# Designing a minibinder against UPF0102 protein COT17_04970

The target is UPF0102 protein COT17_04970, from unclassified Elusimicrobiota.

Target sequence: MRSIGGEYEEKASKYLEGLGYGIVERNFTIRGGEVDIVAREGGDTVFIEVKARRNASFGGPFEAVTPAKRRRIVKTALFYLKKNGIKIENIRFDVLGITEAGGKTEFELIKDAFYAEGYYV

Starting binder sequence: SLQELFDLLLPLLPADDDDGMERIIEILRRLIIPRGYTMRIIFTIDDNVPVPGGDDGDPNDPNGPRRRRITVRVIITPRQ

Predicted complex (target, then binder):
């Protein structure tokens, strides 16, 4: 699966800002992991995976983030926490799906989509 | 709770909006989900909705007037 294009990253950022997210960083990358968007919302630091599709699968669920992708996102988030002095109880993982086709756009934001099971700092 | 979650995408809505949508977005911005739950917020923006009851009233006219329709759904489920 390709990483999302810049146009979808921009759409994601505007959508999230409209819902009260404060975008902190985009495309945060370490060796072995990456997170598409880091933001603040509701007192949490939120790590957001963005997915995009162009077919007419409106209303259908996006596939869950694979276990391998979750591990990379969590690894990246833990590094971010240590770098910035953020407590693990103040983080969240969200998924944002964007579907576009035929003059129709759908945004599906899944708040608290998964958690950092089995990790310790 | 669920009915409180609608005012979407003000930075992305260039058309004339009613005050109801702005109020819904403010509700969504303030909602806090309980621990152990996932909230799915789904906004659908359709720019190709035929204008009902127009001059010809034909929703299949490819040259007929179109309007934007925005729908919002919120689903709260236990996190798996």
């Amino acid at each position: 699966m390709r990483s999302i294009g810049g146009e979808y990253e921009e759409k994601a950022s505007k959508y999230l800002e409209g819902l009260g997210y404060g975008i902190v960083e985009r495309n945060f990358t370490i060796r072995g992991g990456e997170v598409d968007i880091v933001a603040r919302e509701g007192g949490d630091t939120v790590f957001i995976e963005v997915k995009a599709r162009r077919n007419a699968s409106f209303g259908g669920p996006f596939e869950a983030v694979t276990p391998a992708k979750r591990r990379r996102i969590v690894k990246t988030a833990l590094f971010y926490l240590k770098k910035n002095g953020i407590k693990i109880e103040n983080i969240r993982f969200d998924v944002l799906g964007i579907t576009e086709a035929g003059g129709k756009t759908e945004f599906e934001l899944i708040k608290d989509a998964f958690y950092a099971e089995g990790y310790y700092v | 709770s669920l009915q409180e979650l609608f005012d979407l995408l003000l930075p992305l809505l260039p058309a004339d909006d009613d005050d109801g949508m702005e109020r819904i977005i403010e509700i969504l911005r303030r909602l806090i989900i309980p621990r152990g739950y996932t909230m799915r917020i789904i906004f659908t923006i359709d720019d190709n909705v035929p204008v009902p009851g127009g001059d010809d009233g034909d929703p299949n006219d490819p040259n007929g007037p179109r309007r934007r329709r925005i729908t919002v759904r919120v689903i709260i489920t236990p996190r798996q």

Every structure we discuss, and every gain, loss or tie, is a computed estimate rather than a measurement.

## The binder's helices and first strand

We begin with Leu8Ala/Leu28Glu/Ile41Val in the binder, and the predicted effect is strongly negative. In the starting design, Leu8 on the first helix rests against target Tyr15, and Leu28 on the second helix meets target Leu19. Ile41, on the first strand, pairs its backbone with target Leu109. The variant cannot be placed reliably on the target. Shrinking two hydrophobic side chains and putting a charge beside a leucine could all weaken the packing, though we cannot separate their effects.

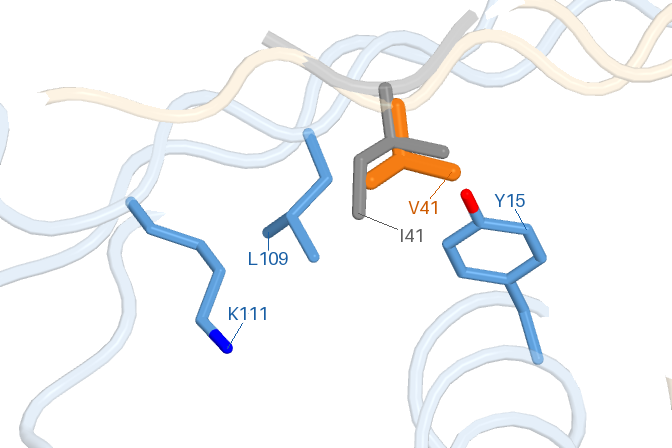
Ile41Val near target Tyr15, Leu109 and Lys111, with the old side chain in gray, the new one in orange and target residues in blue. Only one of the repeated predictions is pictured each time, with dashes for its possible hydrogen bonds; only those that persist from model to model count as bonds in the text.

Round 2 tries Ile33Ser/Arg35Lys/Ile42Leu/Asn48Pro, which ranks far lower than the start. Binder Ile33 originally leans on target Lys111, Ile42 lies across target Glu106 and Glu108, and Asn48 hydrogen-bonds to the backbone of target Gly102. Arg35 has no lasting contact. Serine offers little nonpolar surface and proline cannot donate a hydrogen bond, but without a dependable model of the new complex, these remain possible explanations.

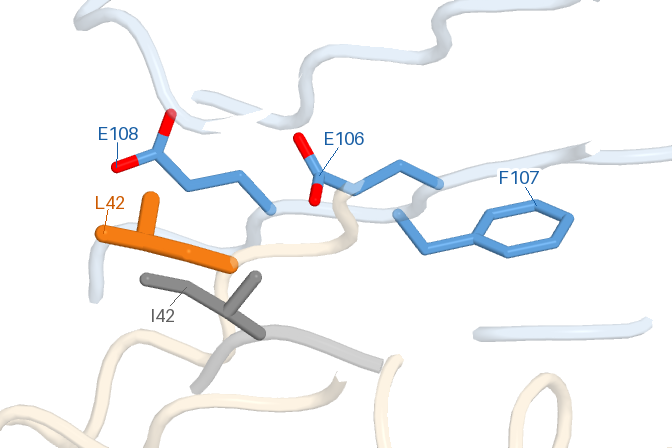
Ile42Leu, laid onto the earlier design's pose, beside target Glu106, Phe107 and Glu108.

Next, Leu8Met/Leu9Ile/Arg40Phe/Arg79Tyr is computed to be highly unfavorable. Look at the binder's arginines: Arg40 forms a salt bridge with target Glu108, and Arg79 forms one with target Asp112. Aromatic rings cannot replace that charge pairing, which may be why no clear binding arrangement emerges. The changes in the first helix, at the Tyr15 contact and its neighbor, could also contribute.

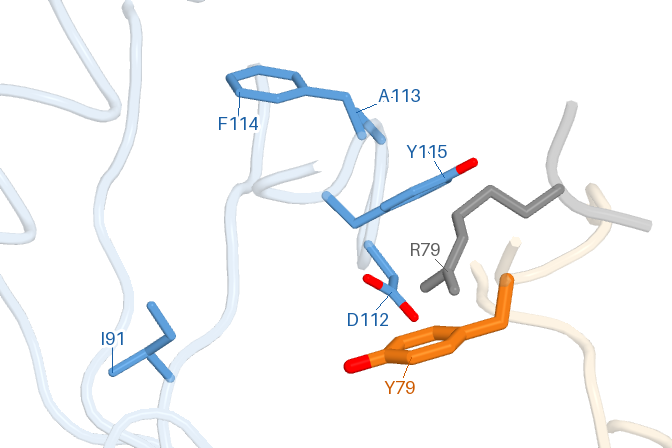
Arg79Tyr, laid onto the earlier design's pose, near target Asp112, Phe114 and Tyr115.

With Leu12Pro/Leu31Pro/Tyr37His/Asp47Ser, the design ranks much lower. In the starting binder, Leu12 has no persistent target contact, Leu31 and Tyr37 only graze target Lys111, and Asp47 bonds to target Gly103 through its backbone, as serine could too. The old contacts therefore say little about why the placement becomes uncertain. The prolines, one inside the first helix, may disturb the binder's own fold.

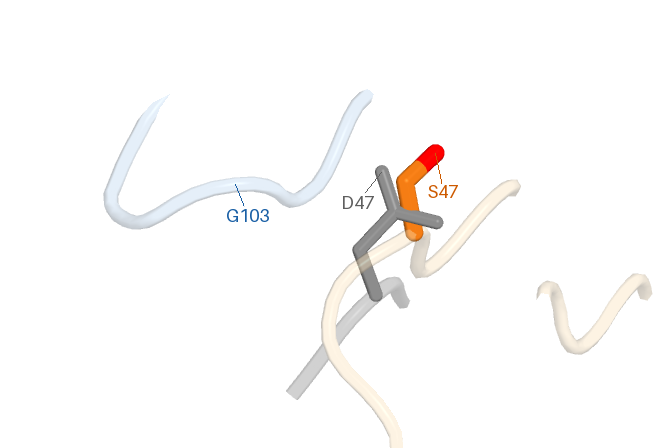
Asp47Ser beside target Gly103.

## Along the paired strands

Round 5 brings Ile25Leu/Thr38Ser, and the predicted effect is positive. On the binder's second helix, Ile25 only brushes target Gly18, whereas Leu25 settles against target Leu19. On the strand, Thr38 rests against target Asp112, whereas Ser38 hydrogen-bonds to that residue's backbone. Elsewhere, binder Arg40 and Phe43 add packing with target Glu108 and Phe107 respectively, while Ile45 loses touch with Phe107 and Asn48 gives up its bond to Gly102. Better hydrophobic fit and the new hydrogen bond are both plausible contributors. We carry both substitutions forward as the running best.

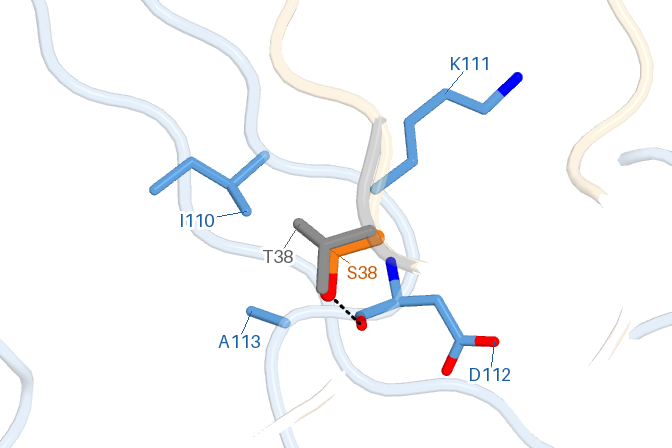
Thr38Ser among target Ile110, Lys111, Asp112 and Ala113.

Now take Thr44Ile/Gly57Ser, which is computed to be very unfavorable. Binder Thr44 lies against target Lys104 and hydrogen-bonds to target Glu106. Isoleucine still touches Glu106, but both the hydrogen bond and the Lys104 contact disappear. Binder position 57, in a loop, has no stable contact either way. We can infer that a hydroxyl suits this charged patch better than a hydrocarbon, although the pair does not isolate it.

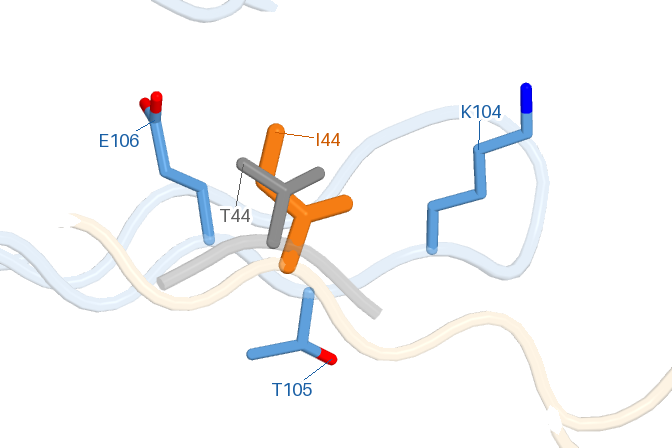
Thr44Ile beside target Lys104, Thr105 and Glu106.

Ser38Arg/Ile41Phe/Ile42His/Gln80Leu follows, ranking far below the running best. It replaces the binder's small serine at target Asp112, enlarges the residue paired with target Leu109, and puts a polar ring where Ile42 meets target Glu106 and Glu108. Gln80 only skims target Tyr115. The complex is now too uncertain to read, so crowding along the strand is just a hypothesis.

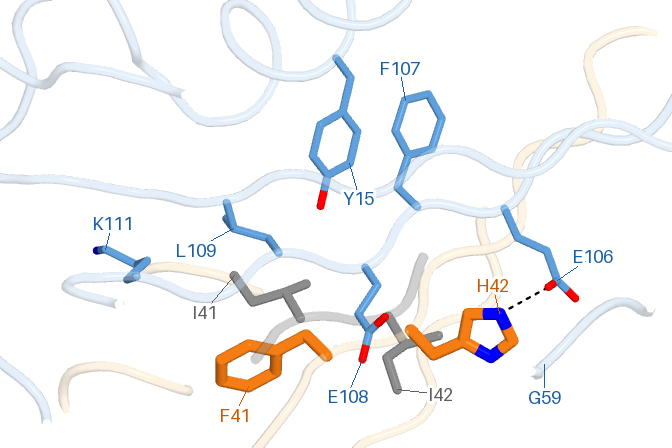
Ile41Phe and Ile42His near target Tyr15, Glu106, Glu108, Leu109 and Lys111.

In round 8 we have Met21Leu/Arg35Glu/Tyr37Phe/Phe43Met, and it ranks higher. Binder positions 21 and 35 make no regular target contact before or after, and position 37 keeps its faint touch on target Lys111 and Asp112. Met43, like the phenylalanine before it, meets target Tyr15 and pairs its backbone with target Phe107, but it loses the packing against Phe107. The contacts do not explain the gain, though they suggest that a flexible hydrophobic side chain is acceptable here. All four substitutions join the running best.

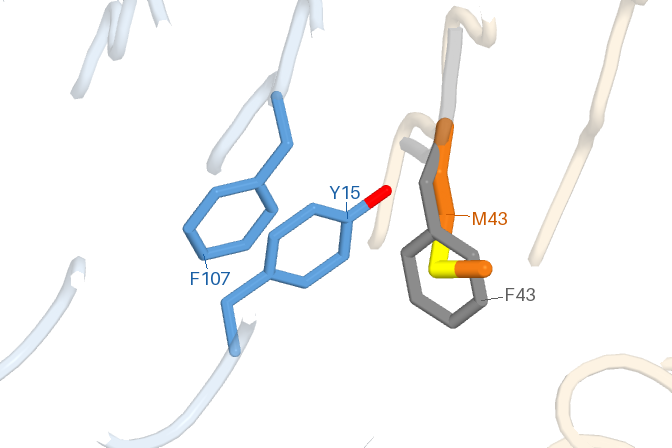
Phe43Met beside target Tyr15 and Phe107.

For Leu31Gln/Phe37Met/Arg40Glu/Ile41Leu, the predicted effect is sharply negative. Binder Leu31 and Phe37 have only marginal contacts around target Lys111, and Ile41 pairs with target Leu109. Arg40, though, lies along target Glu108 and Ile110 and forms a salt bridge with the glutamate. Reversing its charge would turn attraction into repulsion. That is a reasonable suspect, but the variant gives us no trustworthy complex in which to check.

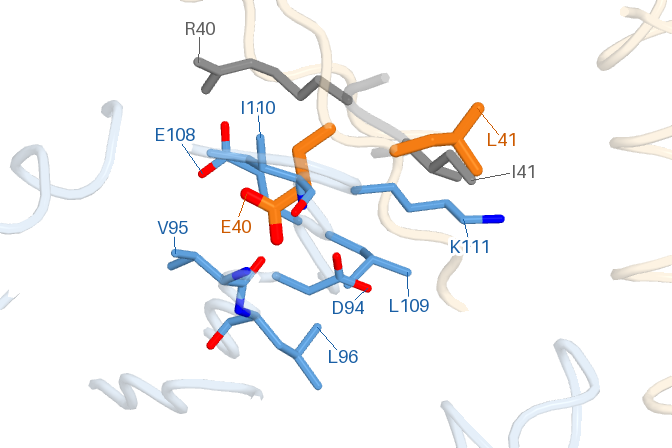
Arg40Glu and Ile41Leu, laid onto the earlier design's pose, near target Glu108, Leu109, Ile110 and Lys111.

Then comes Met39Tyr/Ile45Leu/Asn48Ala, with a much lower ranking. Binder Met39 pairs with target Lys111 and also rests against it, Ile45 pairs with target Thr105, and Asn48 sits loosely by target Gly102 and Gly103. The variant's position on the target is unresolved. Backbone bonds depend on side chains holding the strand in shape, so a bulky tyrosine or the loss of a strand-favoring isoleucine might upset them.

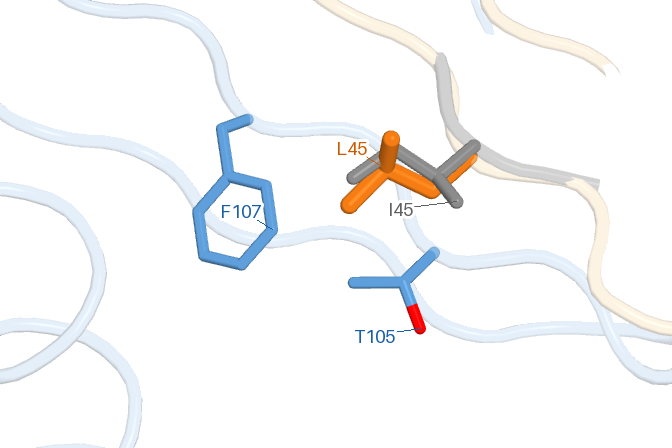
Ile45Leu beside target Thr105 and Phe107.

## Around target Lys111 and Leu19

Round 11, Arg30Ile/Ile33Pro/Ser38Val, is computed to be strongly unfavorable. Binder position 30 has no steady partner in either form. Pro33 loses the contact that isoleucine makes with target Lys111, and Val38 touches target Ile110 instead of hydrogen-bonding to the Asp112 backbone. Binder Arg79 picks up a bond to that backbone, but no longer nestles against target Asp112 and Phe114. The new contacts apparently fail to compensate for the ones lost.

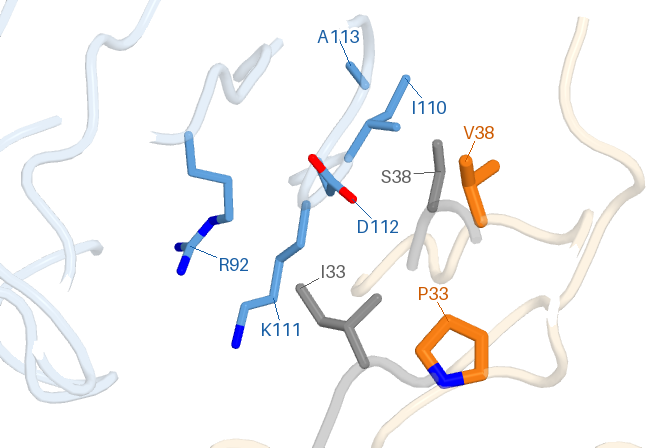
Ser38Val and Ile33Pro near target Ile110, Lys111 and Asp112.

The set Ile33Leu/Phe37Leu/Ile42Leu/Thr44Val looks chemically mild, and it ranks far lower. It reshapes the binder residues near target Lys111, alters the branching of the one spanning target Glu106 and Glu108, and removes the hydroxyl at position 44. No convincing complex is predicted. Valine is about the size of threonine but cannot make its side-chain bond to Glu106, so this outcome agrees with round 6 without proving the point.

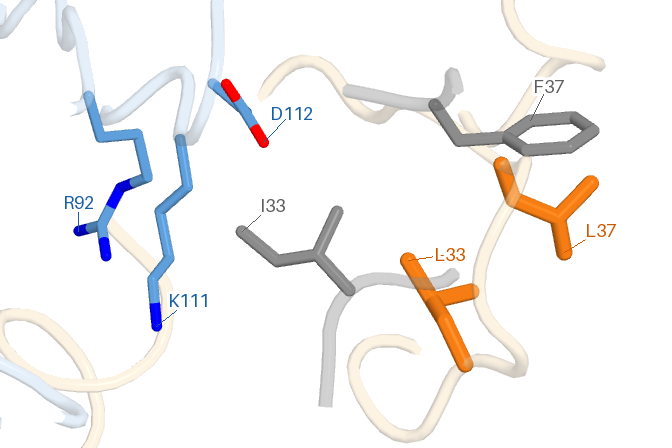
Ile33Leu and Phe37Leu, laid onto the earlier design's pose, near target Arg92, Lys111 and Asp112.

With Arg29Glu/Arg40Tyr/Ile41Met/Gln80Met, the predicted effect is negative and large. Binder Arg29 hydrogen-bonds to the backbone of target Gly18 and lies over Leu19 and Gly20, where a target helix ends. Such helix ends generally welcome positive charge, so glutamate seems a poor match. Tyrosine at binder position 40 also forfeits the salt bridge to target Glu108. With Ile41 and the peripheral Gln80 changed too, and the docking uncertain, we cannot single out a cause.

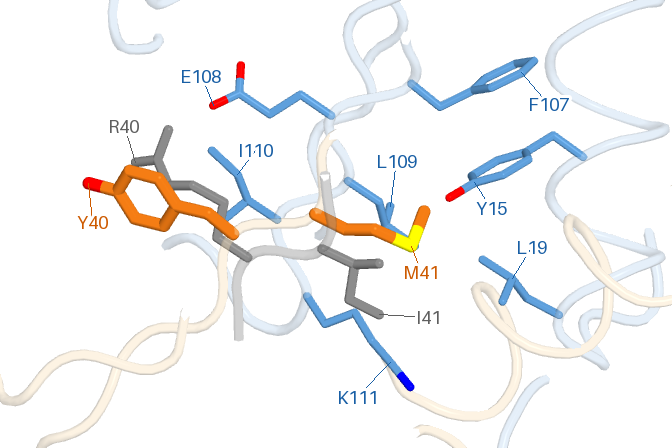
Arg40Tyr and Ile41Met, laid onto the earlier design's pose, near target Tyr15, Leu19, Glu108 and Leu109.

Consider Leu25Phe/Ile41Phe, which ranks a long way below the running best. Binder Phe25 keeps the leucine's contacts with target Gly18 and Leu19 and reaches Tyr15 as well. Phe41 retains the backbone pairing with target Leu109 and now presses against Leu19, Leu109 and Lys111. Meanwhile, binder Met39 loses its packing against Lys111. Both rings approach the same target leucine and may overfill the space. Notice that touching more of the target need not improve a design.

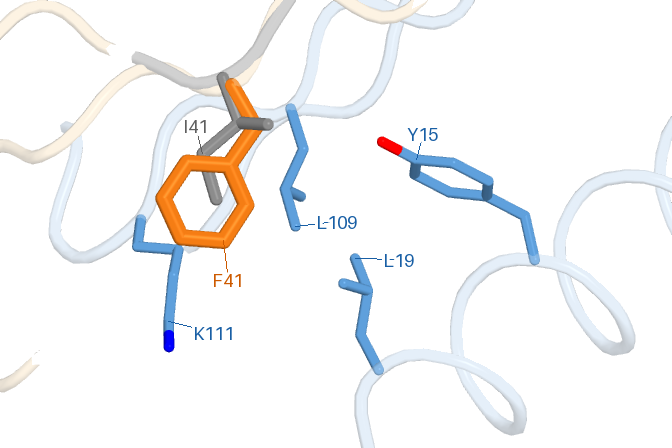
Ile41Phe among target Tyr15, Leu19, Leu109 and Lys111.

Our next combination, Phe37Tyr/Ser38Glu/Ile41Trp/Arg79Asn, is computed to be markedly unfavorable. Binder position 37 simply returns to its starting tyrosine. Glu38 would bring negative charge beside target Asp112, just as Asn79 removes the arginine that bridges to it and lies against target Phe114 and Tyr115. Tryptophan adds considerable bulk opposite target Leu109. Either charge or size could matter, but the model is too unsure of the complex to tell us.

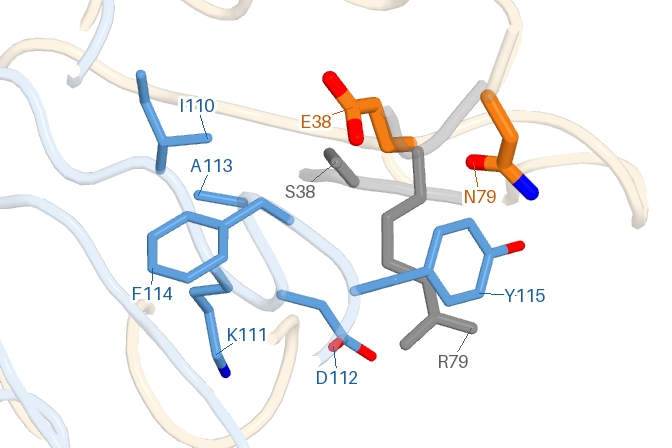
Arg79Asn and Ser38Glu, laid onto the earlier design's pose, near target Asp112, Phe114 and Tyr115.

## The binder's loops and the interface beside them

Round 16 introduces Asp16Glu/Glu35Pro/Gly57Ser, and the predicted effect is positive. All three sit in binder loops, and none holds a target contact before or after, so the interface offers no explanation. Adding proline or replacing glycine can restrict a loop's motion, which might help the binder keep its shape. Gly57Ser also appears in round 6, so its presence here points toward Thr44Ile as the likelier problem there. We keep all three in the running best.

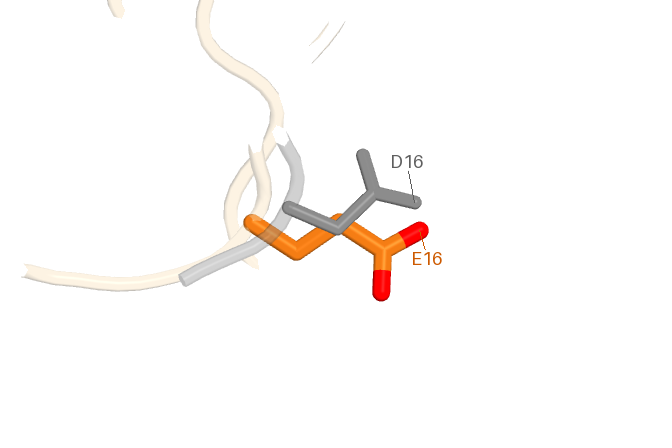
Asp16Glu, with no target residue close enough to be drawn.

For Pro14Ile/Asp19Glu, the predicted effect is essentially neutral. Neither binder position, one in a loop and one in the second helix, engages the target in either form. Binder Asn48 regains its hydrogen bond to the backbone of target Gly102, with no evident benefit. The running best stays as it is.

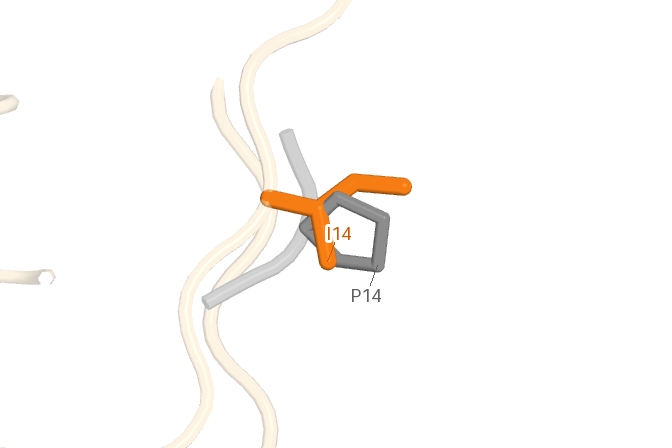
Pro14Ile, with no target residue near enough to be shown.

We turn to Leu28Glu/Leu31Asp/Ile41Thr/Arg79Phe, which ranks far lower. Acidic side chains replace binder Leu28, which meets target Leu19, and Leu31, at the fringe of target Lys111. The residue paired with target Leu109 becomes polar, and position 79 loses the charge needed for its salt bridge to target Asp112. No reliable complex remains. Polar groups in hydrophobic surroundings may be costly both to the interface and to the binder's fold.

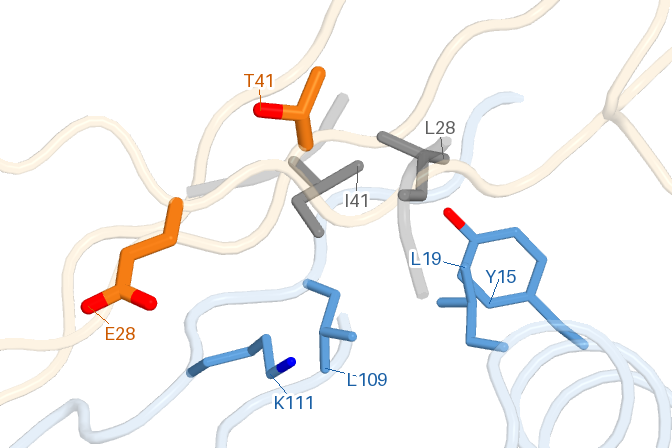
Ile41Thr and Leu28Glu, laid onto the earlier design's pose, near target Tyr15, Leu19, Leu109 and Lys111.

## The whole interface

The overall best is the design from round 16. It ranks far higher than the start, and its interface is predicted with confidence. It carries Asp16Glu/Met21Leu/Ile25Leu/Arg35Pro/Tyr37Phe/Thr38Ser/Phe43Met/Gly57Ser.

Final binder sequence: SLQELFDLLLPLLPAEDDDGLERILEILRRLIIPPGFSMRIIMTIDDNVPVPGGDDSDPNDPNGPRRRRITVRVIITPRQ

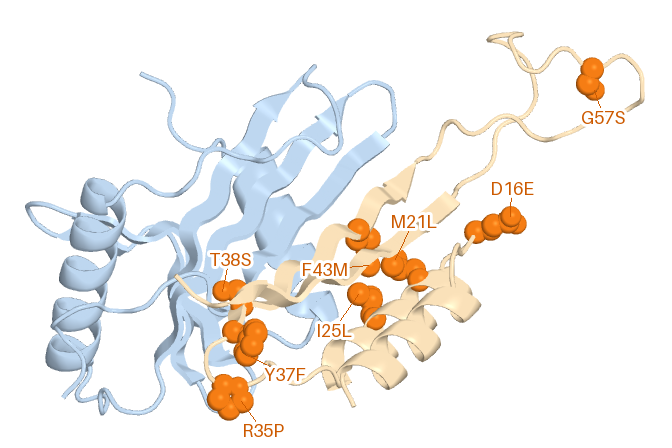
The whole final complex, with the target in pale blue, the binder in pale orange and side chains that differ from the start as orange spheres.

So what does this target want? The predictions favor a binder strand that pairs with the target's own strand and adjoining loop. Binder Met39, Ile41, Met43, Ile45 and Asp47 make backbone hydrogen bonds with target Lys111, Leu109, Phe107, Thr105 and Gly103, respectively. Position 43 accepts methionine or phenylalanine against target Tyr15. Isoleucine is the safest choice at 41: every variant replacing it ranks far lower, though each carries other substitutions too.

Between those positions, the favored side chains suit a charged surface. They are a small serine at binder 38 for the target Asp112 backbone, arginine at 40 for target Glu108, isoleucine at 42 across target Glu106 and Glu108, and threonine at 44 to bond with Glu106. Binder Asp46 lies against target Lys104.

Beside the strand, the predictions favor leucines at binder 25 and 28 against target Leu19, and arginine at 29 by the target Gly18 backbone. Binder Ile33 covers target Lys111, and Arg79 pairs with target Asp112 while resting on Phe114 and Tyr115.

They disfavor designs that remove those arginines, lose the hydroxyl at binder 38 or 44, or bring charge or paired aromatic rings up against target Leu19. Because the substitutions come in groups, these are inferences about individual positions, and any gain in binding remains a prediction.